Refining a minibinder against ribosomal protein uL30

The target is large ribosomal subunit protein uL30 from Methanococcus maripaludis: MAYAVVRVRGSVGVRGDIADTMKMLRLHRVNHCVIIPDTEHYTGMIKKVKDYVTYGEIDKDTLVALILKRGRLPGNKRLSEELVKELTELPVEELAEKVIAGEIKIKDTPIKPVFRLHPPRKGYDRAGVKKGFSIGGALGYRSGKINDLLNKMM

The starting design is a 69-residue minibinder: DDEPEIEAMLQPLREYGSAKELRKALFQFRFALYKSKDPEERRILAIIIKVLRRWKAEAEERERRAHHQ

A model of the two together, with the target as the first chain:
Amino acid sequence: MAYAVVRVRGSVGVRGDIADTMKMLRLHRVNHCVIIPDTEHYTGMIKKVKDYVTYGEIDKDTLVALILKRGRLPGNKRLSEELVKELTELPVEELAEKVIAGEIKIKDTPIKPVFRLHPPRKGYDRAGVKKGFSIGGALGYRSGKINDLLNKMM
Amino acid sequence: DDEPEIEAMLQPLREYGSAKELRKALFQFRFALYKSKDPEERRILAIIIKVLRRWKAEAEERERRAHHQ
């Protein structure tokens, strides 16, 4: 399986080690999203940045939509189902399955490894970007609810 | 026609490339083909892609046999 990780807090007051970890995850700006495998290494990186991001398990349908709506090639070129098939030899649904399974990394394809998203419709969760998801805020693990958030940000 | 010469140039990828490395190379060559407007460059890239697709299939088979499910 794979995590989608969305950066929800900006850079003001960020400790150096947290900033370095966000750079390694390619999370340079608020509302940027990356797809990472469920490995011990990446899980440790998420823990370091947990107070600046929200994350959860991305499902196939959401990843398909993310690729088609927000996926970009170098030169900021958009993708289509046809172009995904042309560049990867896979239908977009199968590409998404293999990314979630960890068989293909988006960074190894021509697709840019960071998805630049819009702010979510009606804003982030009501308690704000400085409180955890379990108490109504935006931060941290939200399990499958990450898919609901991503759909508000496409 | 040009395929044997291209195979010779690419041989280290066959010998040392995993299925994963061959897949990565194919992504890059397919993107290069998508960008190219030079008919001769496109012709050569198509041959490269053909060769690498075959070698990727070979590597996938070898790795399936070695890894076991």

The site combines a greasy patch, including target L73, P74, L83, L87, I104 and P110, with the acidic target residues E89 and D108. The binder lays its second helix across it, with F27, F31 and Y34 on the patch. Binder K24 forms a salt bridge with target D108, while R30 and third-helix R53 pair with target E89. Every structure and outcome here is a computed prediction, with no assay behind it. Each variant is built from the working design, the best so far, and compared with it.

In silico, I6->V + R23->M + K24->A + W55->F should lower affinity. M23 still rests on target I104 but loses arginine's hydrogen bond to the target E103 backbone. A24 gives up the salt bridge and hardly reaches target D108. Positions 6 and 55 make no steady contact, so the second-helix swaps are the likelier cause.

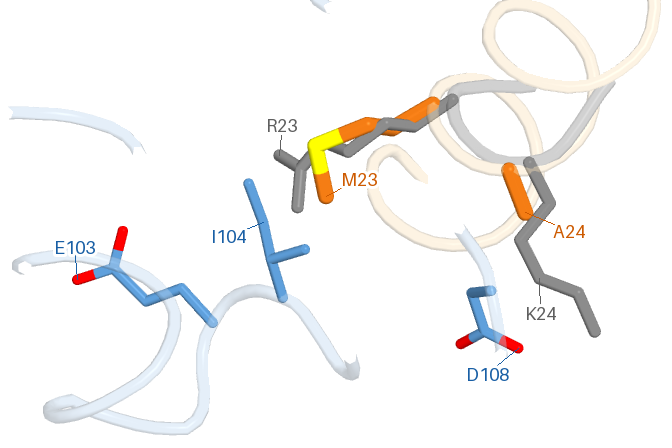
R23->M and K24->A near target E103, I104 and D108, with old side chains gray, new ones orange and target residues blue. Dashes in these pictures mark polar contacts in a single prediction; only those that persist from model to model count as bonds in the text.

The predicted affinity of the R53->K variant comes out about even with the working design. Lysine keeps both the packing and the salt bridge with target E89, so either positive side chain seems to serve. R53 stays.

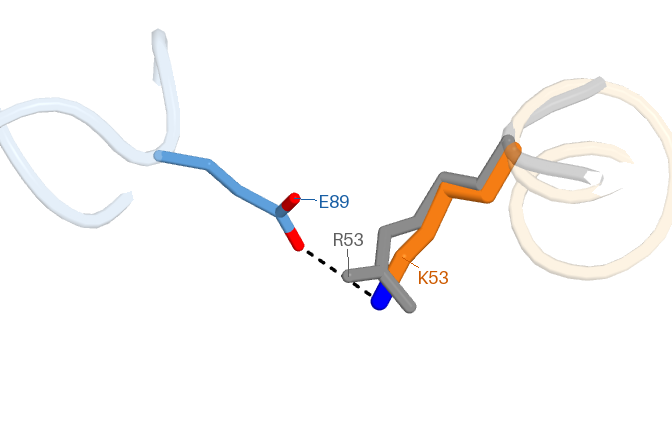
R53->K beside target E89.

Benchmarked against the working design, I6->V + G17->D + R23->M + W55->F ranks about equally for predicted binding. M23 again loses the backbone bond, and the other positions make no steady contact. This hints that trimming K24 hurt the first variant, although the added loop swap clouds the comparison.

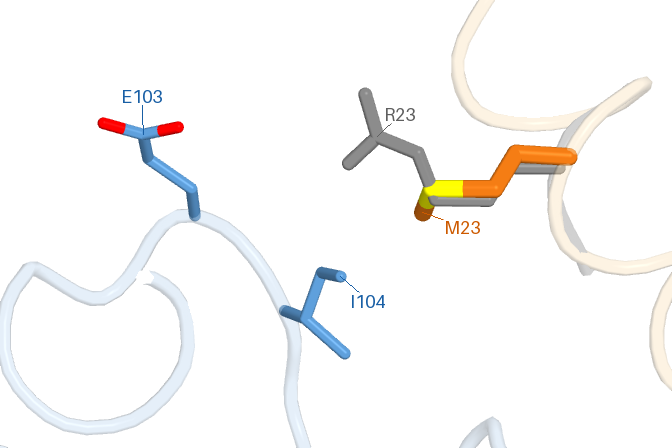
R23->M beside target E103 and I104.

With F27->M, the target is expected to find the binder an essentially unchanged partner. Phenylalanine touches target T88, I104, D108, T109 and P110, whereas methionine keeps only T88 and T109. A flexible hydrophobic chain may be enough here, perhaps helped by a new salt bridge from binder K56 to target E89.

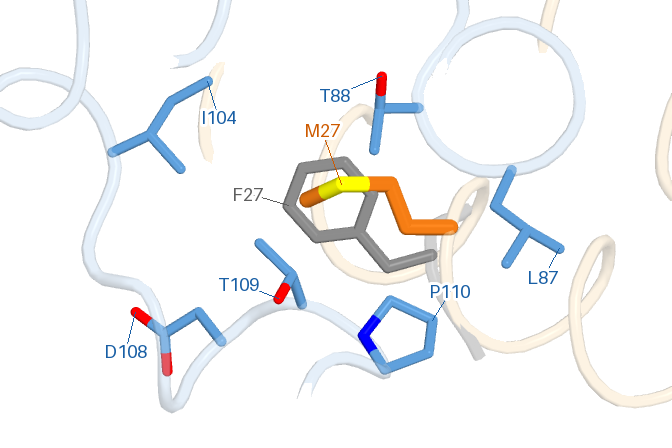
F27->M among target T88, I104, T109 and P110.

Computationally, R23->Y + Y34->M + R53->S should lower affinity sharply, and no reliable bound arrangement emerges. Y34 had covered target L73, L83 and L87, and serine cannot replace the charge R53 offered target E89. Either change could matter, as could the ring at 23.

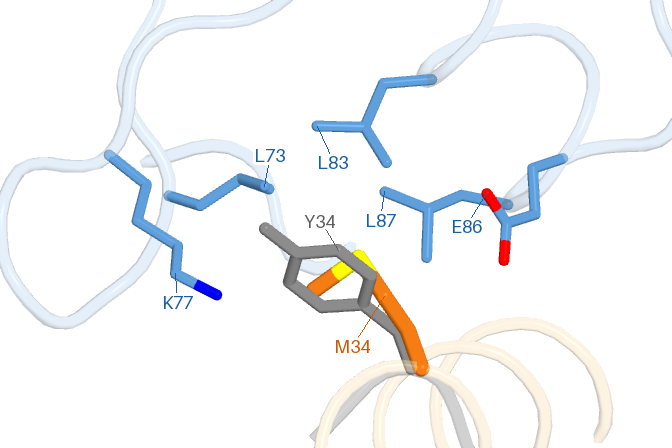
Y34->M near target L73, L83 and L87.

The modelled affinity of F27->L + R30->N + F31->V comes out far behind, with the binder's placement uncertain. Shrinking both central rings plausibly leaves the patch around target L87 and P110 underfilled, but this variant cannot separate the three swaps.

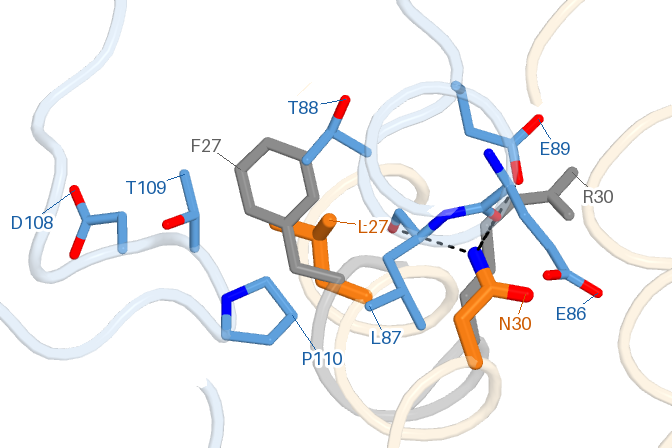
F27->L and R30->N near target L87, T88, E89 and P110.

Against the working design, F27->N ranks far lower for predicted binding. This swap alone leaves no convincing complex. Asparagine is short and polar, probably a poor match for the nonpolar surface that F27 covered around target I104 and P110.

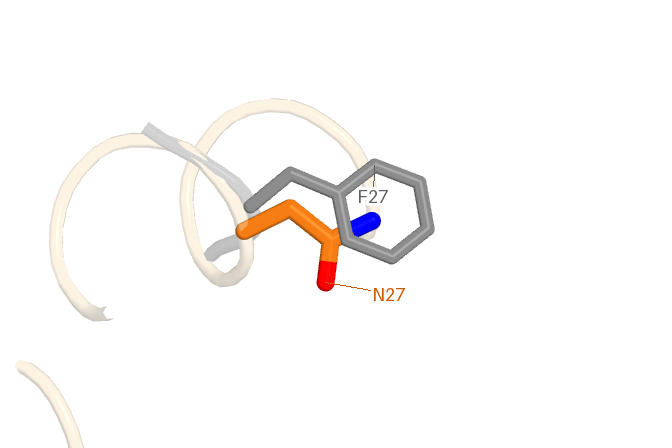
F27->N, with the old binder laid onto the new pose and no target residue near enough to draw.

If R23->M goes in alone, the target should find the binder much the same partner, by prediction. Methionine keeps the packing on target I104, and arginine's bond to the target E103 backbone appears dispensable.

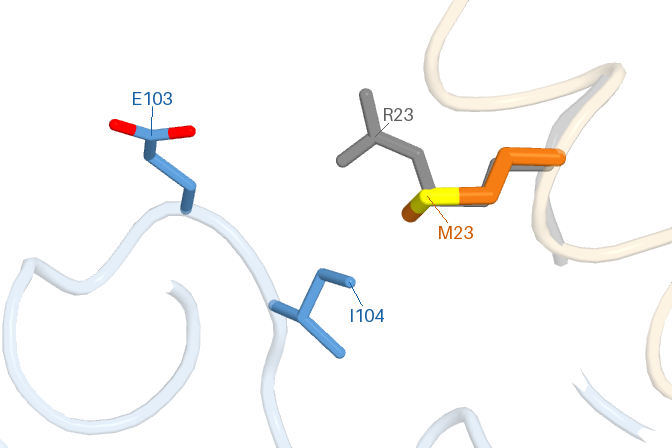
R23->M next to target E103 and I104.

In silico, K20->H + K24->Y + Q28->Y should greatly lower affinity, and the binder finds no dependable position. K20 had sat near the like charge of target K105, but any relief from removing it is evidently outweighed. Tyrosines at 24 and 28 may crowd target D108, which K24 lay against and Q28 only grazed.

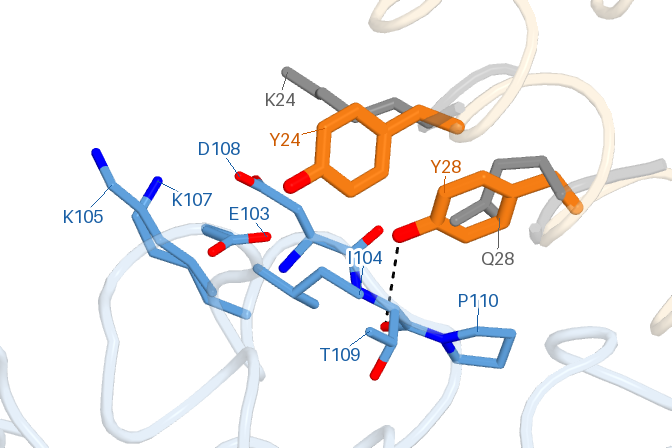
Q28->Y and K24->Y near target K105, K107 and D108.

The computed affinity of F27->I + Q28->Y + F31->I falls far behind, again without a trustworthy complex. Isoleucine branches near the backbone and may not reach across the patch as the phenylalanines did, though Y28 could also be responsible.

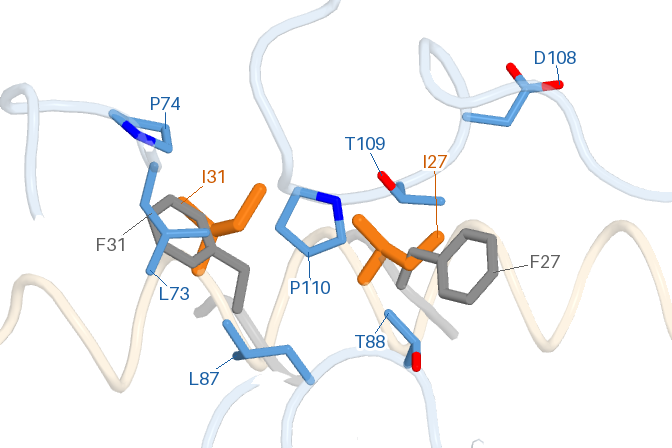
F27->I and F31->I near target L73, P74, L87 and P110.

Compared with the working design, P12->D + I49->V + W55->Y + Q69->H ranks far lower for predicted binding, with no settled placement. None of these positions had steadily touched the target, so contacts do not explain the result. An effect on the binder's own fold is possible.

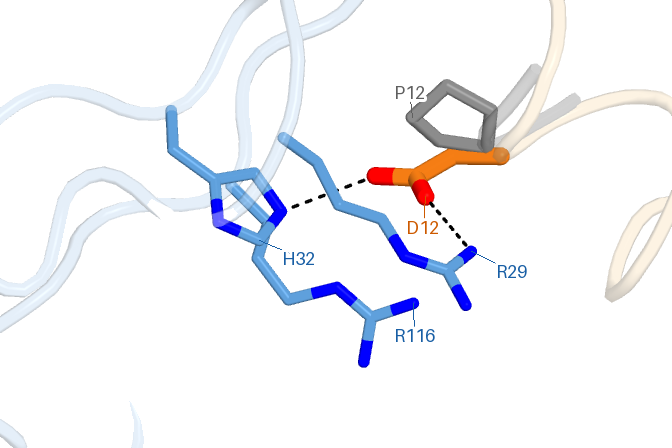
P12->D with target R29, H32 and R116, the old binder laid onto the new pose.

With A8->E, the binder is expected to be about as tight a partner as before. Neither side chain at this first-helix position makes steady target contact. The starting sequence is still the working design.

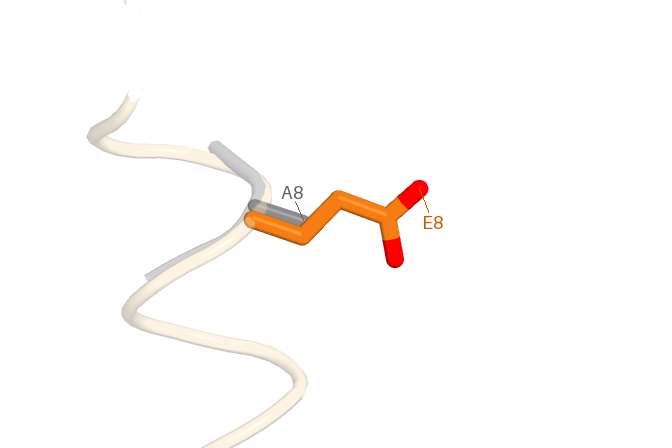
A8->E, with no target residue near enough to draw.

In silico, R30->N should raise affinity. Arginine's salt bridge with target E89 gives way to hydrogen bonds with E89 and the target L87 backbone, while packing on L87 remains. The short amide seems to suit this spot, where a backbone group is within reach. Elsewhere, binder Q28 gains a bond to the target D108 backbone and K24 loses its salt bridge. N30 joins the working design, and its success alone points to the ring swaps as the trouble in the earlier variant containing it.

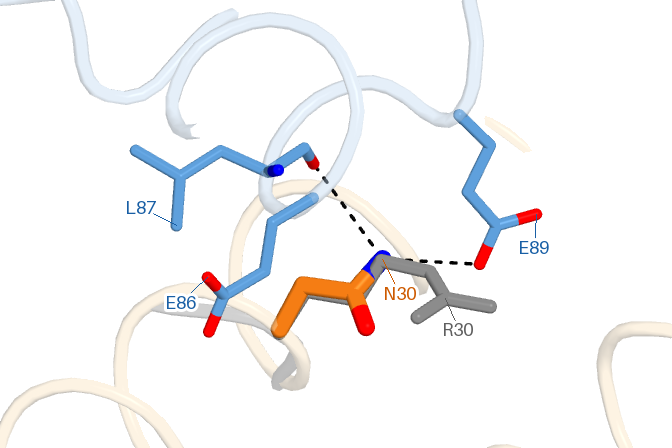
R30->N beside target E86, L87 and E89.

The predicted affinity of A8->G + L26->I + F27->M comes out roughly level with this new working design. I26 settles against target E89, which leucine only brushed, and M27 keeps the ring's contacts except target D108. G8 makes no steady contact, though glycine can loosen a helix and might mask a gain. These swaps are set aside.

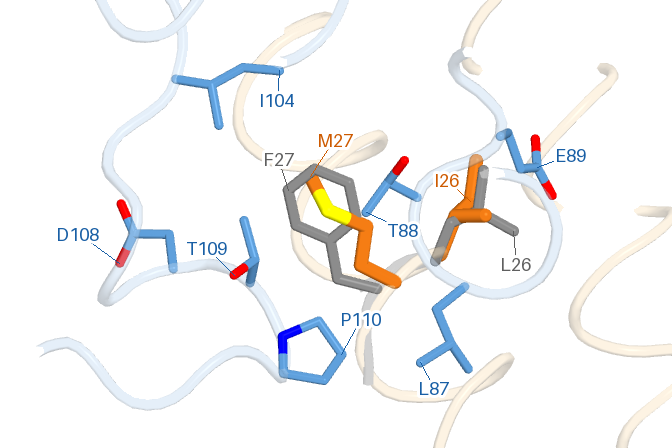
F27->M and L26->I near target T88, E89, T109 and P110.

Benchmarked against the working design, K24->R + F27->S + F31->W ranks far lower for modelled binding. R24 and W31 keep their predecessors' partners, but S27 trades all the ring's packing for a hydrogen bond to the target L87 backbone. That makes serine the leading suspect, in line with asparagine at this position.

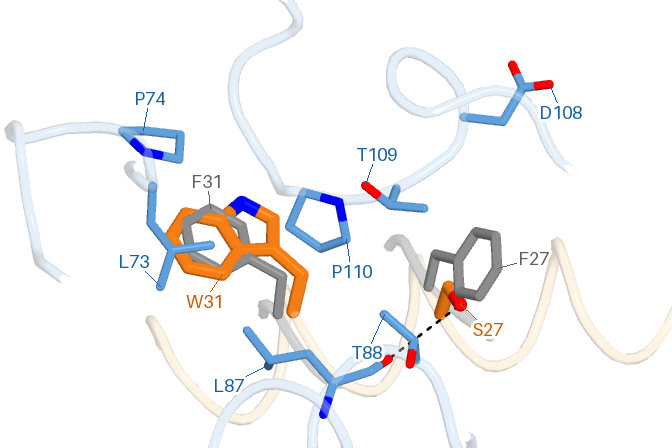
F27->S and F31->W among target L73, P74, L87 and P110.

If R23->L + L26->I + F27->M is built in, the target is predicted to find the binder a slightly tighter partner. Position 23 leaves target E103 and I104 to join I26 against target E89, while M27 lies on target T88, T109 and P110. Glutamate has a nonpolar stem, which these side chains may cover while binder R53 still pairs with its charged tip. Binder N30 also gains a bond to the target E86 backbone, and K24 regains its salt bridge. No swap is isolated, and all three carry forward.

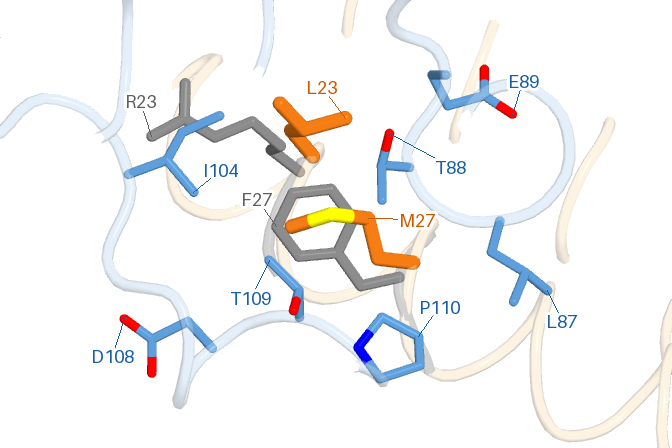
F27->M and R23->L near target T88, E89, I104 and P110.

Computationally, I6->V + Q11->M + K20->T + A46->K should leave affinity about where it is. In the working design, K20 bonds to the target E103 backbone, which threonine scarcely reaches. Binder L23 picks up target L90 while Y34 loses target L73, so small changes may cancel. The other swaps make no steady contact, and none of the four is kept.

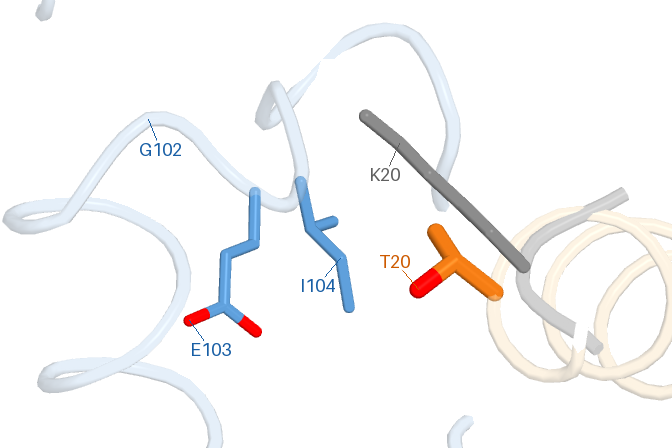
K20->T beside target G102, E103 and I104.

The predicted affinity of P4->G + G17->A + K24->I + F31->Y comes out slightly ahead. I24 rests on target D108 without a salt bridge, suggesting that packing matters more than charge there. Y31 keeps the ring contacts with target L73, P74, L87 and P110, and positions 4 and 17 stay off the interface. The contacts do not explain the small gain. All four swaps enter the working design.

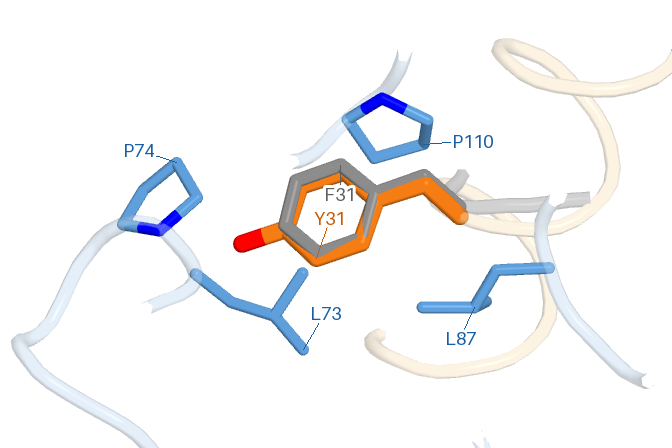
F31->Y among target L73, P74, L87 and P110.

Set against that design, I24->Y + N30->K + Y34->K ranks far lower for predicted binding and yields no reliable complex. Lysine at 30 probably cannot reproduce the amide's close hydrogen bonds, and at 34 it brings a charge to target L73, L83 and L87. Tyrosine at 24 may contribute too.

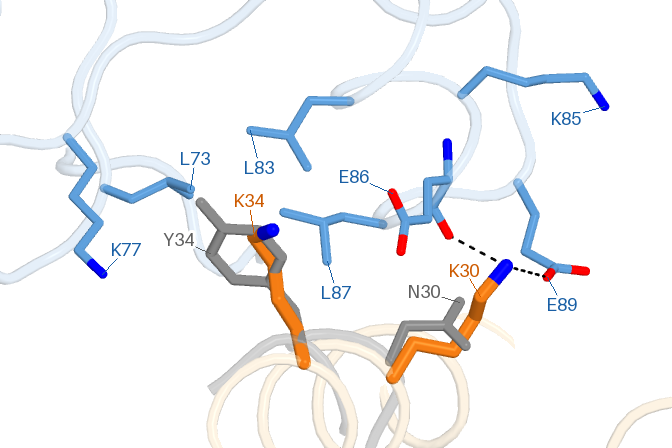
N30->K and Y34->K near target L73, L83, E86, L87 and E89.

The best design overall carries P4->G + G17->A + R23->L + K24->I + L26->I + F27->M + R30->N + F31->Y. It ranks far above the start for predicted binding, with a confidently modelled interface.

Its sequence is: DDEGEIEAMLQPLREYASAKELLIAIMQFNYALYKSKDPEERRILAIIIKVLRRWKAEAEERERRAHHQ

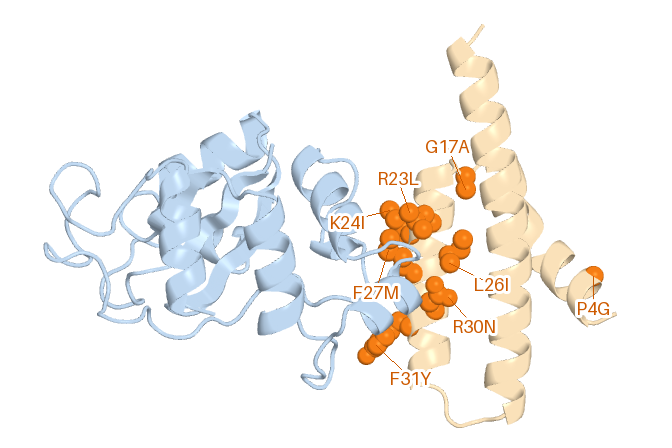
The final complex, with the target pale blue, the binder pale orange and side chains that differ from the start as orange spheres.

For this target, the predictions favor a helix that covers the greasy patch from binder positions 27, 31 and 34: methionine or phenylalanine at 27, phenylalanine or tyrosine at 31, and tyrosine at 34. The clearest single gain is asparagine at 30, which bonds to target E89 and the nearby backbone. Around that core, they favor aliphatic side chains at 23 and 26 and a positive one at 53, all facing target E89, plus enough side chain at 24 to rest on target D108. Binder K20 and Q28 add bonds to the target backbone, though K20 appears replaceable.

The predictions argue most directly against a small polar residue at 27. On the weaker evidence of combined swaps, they also discourage replacing both central rings with branched side chains, placing tyrosine at 24 or 28, putting lysine at 30, or removing the ring at 34. Even swaps away from the interface cannot be assumed harmless.